# Tuning a minibinder against an MmcB-related protein, swap by swap

The target is the DNA repair protein MmcB-related protein from Alphaproteobacteria.

Target sequence: MQHLLFSSPLDEKEAVRVSTKHFGQVGDAKQLAGGVQGLFYDLGYCAITEMRLASGPRADVIGLDRRGRFVVAEIKISRADLQADRKWLDYLSFRDDFYFAVPADFPIHIAPDGSGLIVADQFNGEILRPSCHKSMATGRRKQQIMQFARTAGTRLYRYQRQGL

Starting binder: QSELRELAEEAREQRKLLFKEYKKLYQRQAPNGNKKGRKELQKFSKEIKKQAKARISLRRKLANRSRRRRFDDDDDDDDFRRRRRLR

Predicted starting complex, target first:
């Protein structure tokens, strides 16, 4: 749906934050987040992108289900991306399940055996290999639920204030 | 509106099936990754990309039709042509 207010000249802030124009950008890291997010919603999670964890790094996609369980996905679009980055280890205390999310043309055979694996594009995703489930510490879970709720609530307020 | 919703839902379901087929191909060949199996996954990944492009193109086409209908004053889809003369 298009509105005149939405197409009005919202400034550099909106242009910088708007990642919804994905025409022809299949396989882009931000585009994969959409498919992963949709997959998590289909699995019973409410999922948001780019949530900063208490340890500092930002989770590419993080989902919360009705039982307080967290799932995290880290998006990798190339071999070099996967091999150079060890920051996924920083997520181990902040999730109950973890997946690498990759595009369909990714060399899937190089993915680490110890993690879950998702294939996705901007519209859809599918779990190829299950996560090695590990329950979060109770105190960490409580803090992260509150952080998730505040992050989601703040983004919803900002989205509504923009007249969308 | 309901027709567009039904088309979008059908496309979503069709793509879910496409990704489940990708999973089946992966499961036959993971993690050993024989050469034939990796080629099958690569070929199937092209189909996923092709369908993604088609969906983007369809969304663009439907957005243009909605804009065109507004400018064309409902001339093409209305049985009551006399309402057009009030403009």

Every structure and outcome here comes from computational prediction, not from measurement.

## 1. Tyr26 to Phe

Swapping Tyr26 to Phe is predicted to leave the design an equally good binder. In the binder's first helix, Tyr26 rests against the target's Ile108, Leu117 and Leu128 and hydrogen bonds to Arg129. Phe, which lacks the hydroxyl, loses the bond and the Leu117 contact as the pose shifts, but stays on Ile108 and Leu128. The ring seems to matter more than the hydroxyl. The starting design remains the baseline, the best so far.

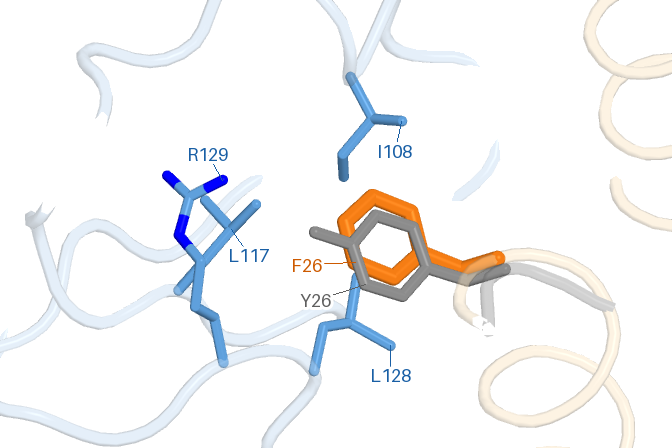
Tyr26 to Phe, with the old side chain in gray, the new one in orange and the target's Ile108, Leu117, Leu128 and Arg129 in blue. Each close-up shows one of several predicted models, with close polar atoms joined by dashes; a bond that most other predictions lack is treated as absent in the text.

## 2. Phe19 to Ile

The mutant with Phe19 to Ile is predicted to underperform the baseline by a wide margin. Also in the first helix, Phe19 lies across the target's Val119, Ala120, Asp121, Asn124, Gly125 and Glu126, spanning strand and loop. With Ile, no reliable bound arrangement emerges. Ile is hydrophobic too, so the likely problem is shape: a short, branched side chain cannot cover this surface as a flat ring does. Phe19 stays.

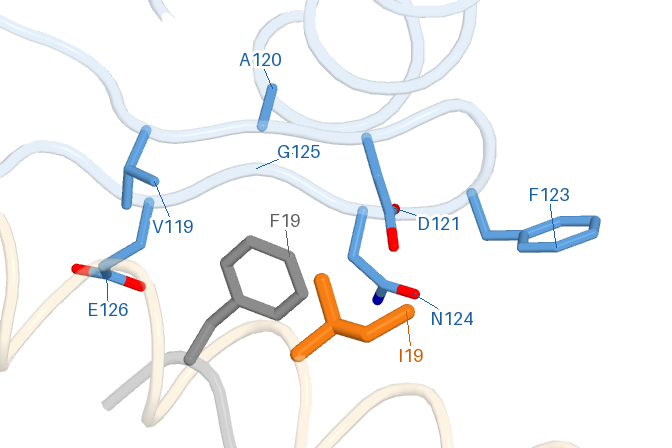
Phe19 to Ile, overlaid on the baseline pose beside target residues Val119 to Glu126.

## 3. Tyr22 to Leu

Introduced into the first helix, Tyr22 to Leu is a predicted setback for binding. Tyr22 hydrogen bonds to the backbone of the target's Ala104 and nestles among Ala104, Ile108, Val119 and Leu128. Leu keeps only Val119, and in the shifted pose the binder's Tyr26 also leaves Leu117. Leu probably lacks the reach to fill this space, and it has no hydroxyl to offer the backbone. The swap is dropped.

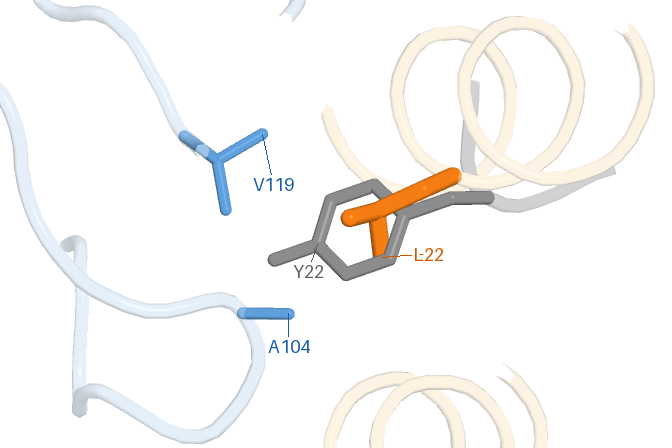
Tyr22 to Leu, with the target's Ala104 and Val119.

## 4. Gln42 to Arg

With Gln42 to Arg in place, predicted binding stays level. Gln42, in the binder's second helix, only grazes the target's Asp105. Arg could in principle pair with that acid, but it forms no lasting contact with the target. The pose moves and the binder's Arg15 settles against Asn124, without a net benefit. The baseline is unchanged.

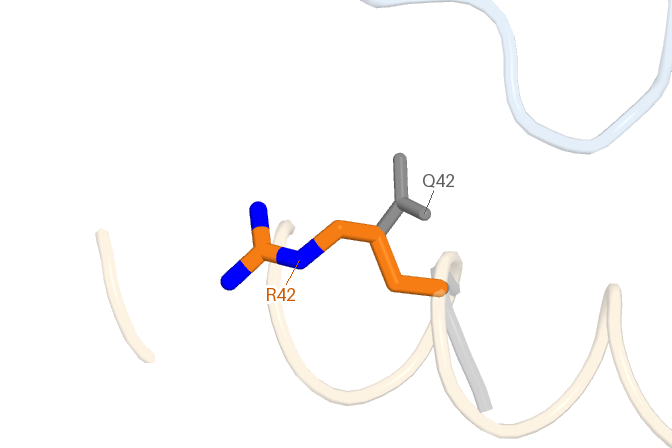
Gln42 to Arg, with no target residue near enough to show.

## 5. Arg15 to His

Arg15 to His is likely an improvement in predicted binding. From the first helix, Arg15 forms a salt bridge with the target's Asp121, leans on Phe123 and hydrogen bonds to Asn124. His keeps these loop partners, replacing the salt bridge with a hydrogen bond. The pose adjusts, and the binder's Arg12 loses its salt bridge to the target's Asp42.

A compact ring that can both hydrogen bond and pack may suit this loop better than a long, flexible cation, though the contacts alone do not explain the gain. This mutant becomes the baseline.

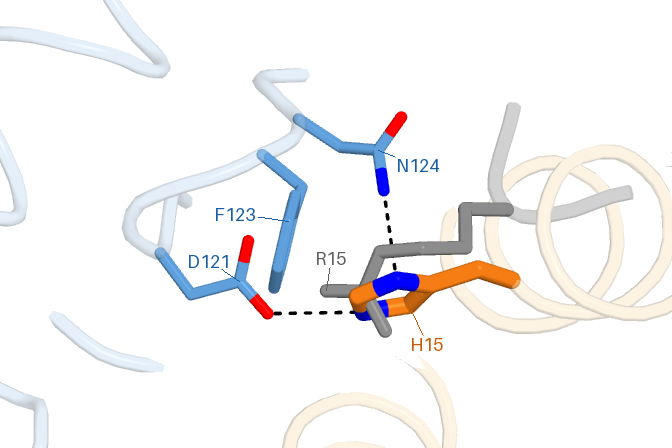
Arg15 to His, with the target's Asp121, Phe123 and Asn124.

## 6. Leu86 to Gly

Introducing Leu86 to Gly keeps the binder's predicted affinity about where it was. The position lies in the third helix, near the end of the chain, and neither residue holds a contact with the target. The pose shifts, but there is no interaction here to lose. The baseline keeps Leu86.

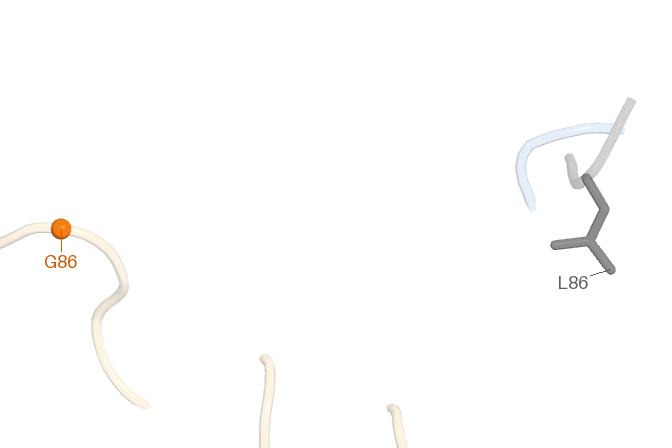
Leu86 to Gly, with no target residue in drawing range.

## 7. Ala52 to Ile

Swapping Ala52 to Ile is expected to leave binding about as strong as before. Ala52 sits in the second helix against the target's Phe123. The larger Ile keeps that contact and reaches Asp121, while a shift brings the binder's Ile48 onto Ala104. There appears to be room for bulk, but extra contact does not automatically pay. The swap is not kept.

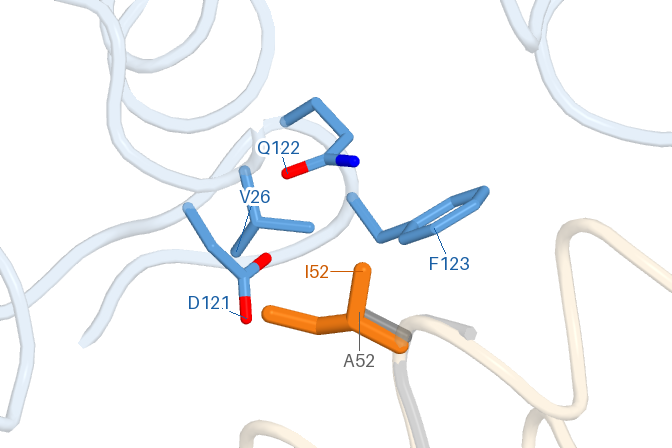
Ala52 to Ile, with the target's Val26, Asp121, Gln122 and Phe123.

## 8. Tyr26 to Gln

The mutant with Tyr26 to Gln falls far short of the baseline in predicted binding. It yields no trustworthy model of the complex. Gln can hydrogen bond, as Tyr does with the target's Arg129, but offers little nonpolar surface to Ile108, Leu117 and Leu128. Since Phe is tolerated here, covering that hydrophobic patch looks like the position's main job. Tyr26 stays.

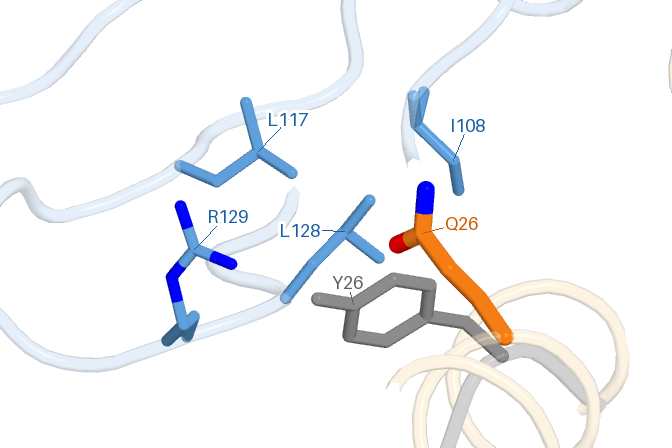
Tyr26 to Gln, overlaid on the baseline pose with the target's Ile108, Leu117, Leu128 and Arg129.

## 9. Phe19 to Glu

In this binder, Phe19 to Glu is a large predicted setback. As with Ile, no dependable pose is found. Glu removes the ring that covers the target's Val119, Ala120 and neighbors, and would put a negative charge near Asp121 and Glu126. Repulsion may add to the damage, but uncharged Ile fares very poorly too, so the missing ring is the simpler explanation. The baseline stands.

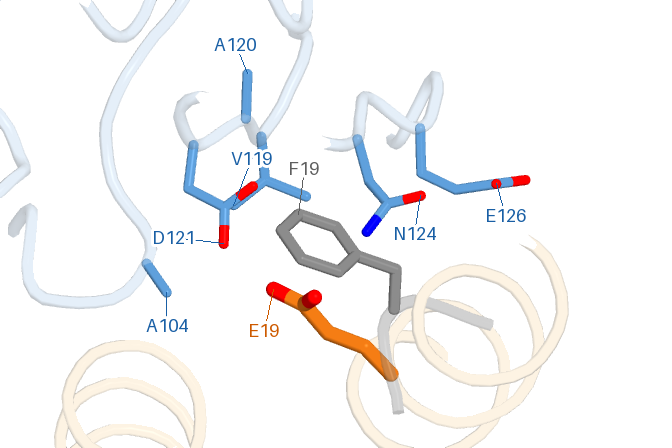
Phe19 to Glu, overlaid on the baseline pose with the target's Ala104, Val119, Ala120, Asp121, Asn124 and Glu126.

## 10. Gln27 to Ser

With Gln27 to Ser in place, modelled binding holds steady. Gln27, in the first helix, just brushes the target's Leu128, and the shorter Ser loses that touch as the pose shifts. Although it is next to the binder's Tyr26, this position seems to contribute little. Gln27 is retained.

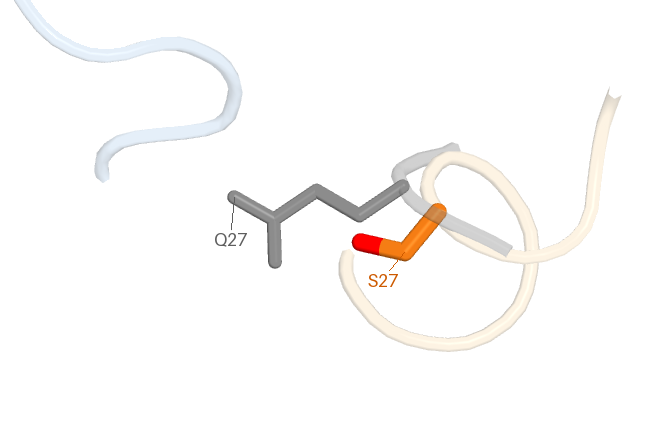
Gln27 to Ser, with no target residue close enough to appear.

## 11. Lys20 to Arg

Lys20 to Arg is likely a wash for predicted binding. In the current baseline, this first-helix Lys makes only glancing contact with the target's Glu126, and Arg does the same with the same charge. A shift brings the binder's Ile48 against Ala104 and its Ile56 against Gln122, to no clear advantage. The baseline keeps Lys20.

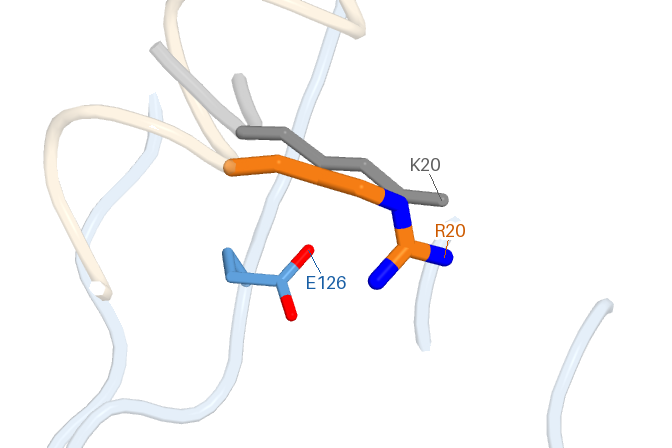
Lys20 to Arg, with the target's Glu126.

## 12. Arg87 to Gln

Introducing Arg87 to Gln leaves the computed affinity essentially unchanged. This is the binder's last residue, outside the helices, and neither side chain engages the target consistently, so its charge appears dispensable. In the shifted pose the binder's Lys23 stops packing against Ile127, at no evident cost. The swap is set aside.

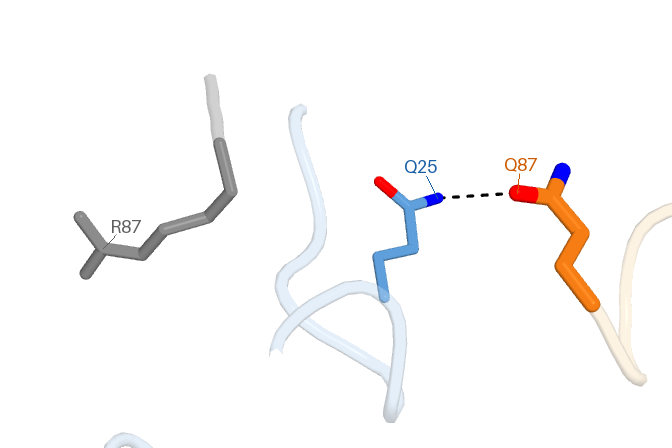
Arg87 to Gln, with the target's Gln25.

## 13. Tyr22 to Ile

Swapping Tyr22 to Ile is predicted to make a weaker binder. Ile merely skims the target's Ala104, Val119 and Leu128, giving up both Ile108 and the hydrogen bond to the Ala104 backbone. The losses spread as the pose moves: the binder's His15 loses its bond to Asn124, and Lys23 its backbone bond and packing at Ile127. A new contact between the binder's Ile56 and Gln122 does not compensate.

Leu and Ile both fall short, suggesting that hydrophobicity alone is insufficient here. Neither mutant separates the value of the ring from that of the hydroxyl. Tyr22 stays.

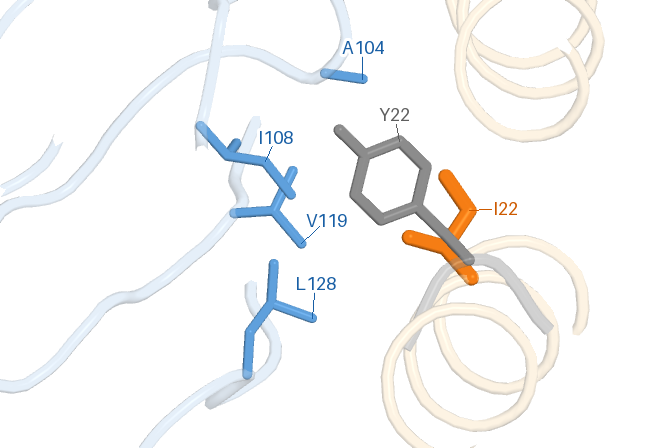
Tyr22 to Ile, with the target's Ala104, Ile108, Val119 and Leu128.

## 14. Ile56 to Pro

The mutant with Ile56 to Pro roughly matches the baseline in predicted binding. Ile56, in the second helix, rests on the target's Phe123. Pro, which tends to disrupt helices, loses that contact, and the interface rearranges.

The binder's Ala11 now meets Phe123, Arg12 makes a backbone hydrogen bond with Asn124, and Lys16 forms a salt bridge with Asp42. Meanwhile His15 loses its bond to Asn124, Phe19 leaves Glu126 and Tyr26 leaves Leu117. These gains and losses may simply cancel. The baseline keeps Ile56.

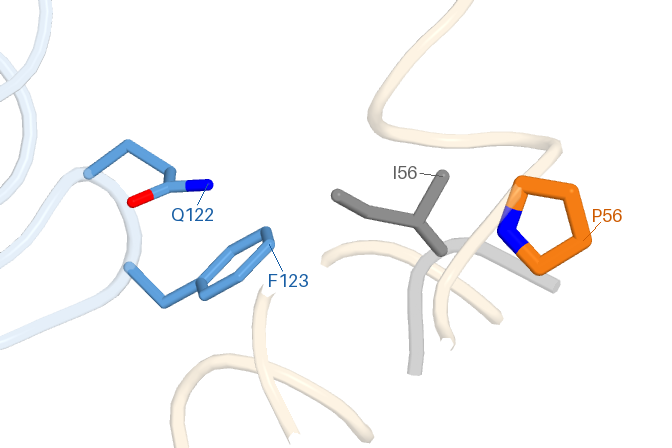
Ile56 to Pro, with the target's Gln122 and Phe123.

## 15. Arg59 to Phe

Introduced into the second helix, Arg59 to Phe is a predicted improvement for binding. Arg59 lies against the target's Phe123, whereas Phe59 packs against the target's Phe23, in another loop. Pairing aromatic rings can bury nonpolar surface without burying a charge, which plausibly helps. The binder also adopts a different pose, so the gain may not come from this contact alone. The swap is kept.

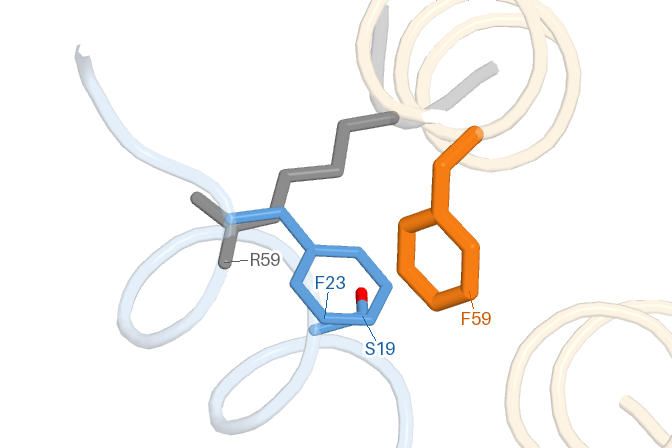
Arg59 to Phe, with the target's Ser19 and Phe23.

## The final design

The best design overall carries Arg15 to His and Arg59 to Phe. It is predicted to bind far better than the starting design, and its interface is modelled with confidence.

Final binder: QSELRELAEEAREQHKLLFKEYKKLYQRQAPNGNKKGRKELQKFSKEIKKQAKARISLFRKLANRSRRRRFDDDDDDDDFRRRRRLR

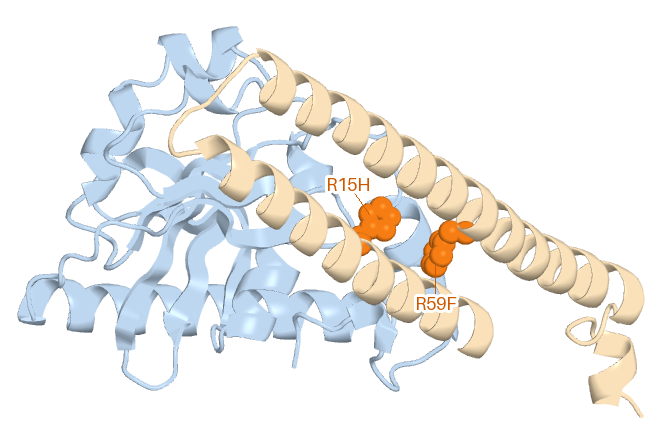
The final complex, with the target in pale blue, the binder in pale orange and the changed side chains, His15 and Phe59, as orange spheres.

## What this target wants

The predictions favor a row of aromatic side chains on the binder's first helix. Position 19 wants Phe over the target's Val119, Ala120 and the adjoining loop. Position 22 wants Tyr, packing on Val119 and Leu128 while bonding to the Ala104 backbone. Position 26 accepts Tyr or Phe against Ile108 and Leu128.

Beside that core, they favor His at binder position 15, against the target's Asp121 and Phe123, and Phe at position 59, against the target's Phe23. In the final model, the binder's Lys16, Lys23 and Lys49 form salt bridges with Asp42, Glu126 and Asp105 respectively, though no mutant tests their worth.

The predictions argue against replacing the core rings: Ile or Glu at 19 and Gln at 26 are very costly, and Leu or Ile at 22 plainly so. The swaps tried at binder positions 20, 27, 42, 52, 56, 86 and 87 make little predicted difference, even when they add contacts.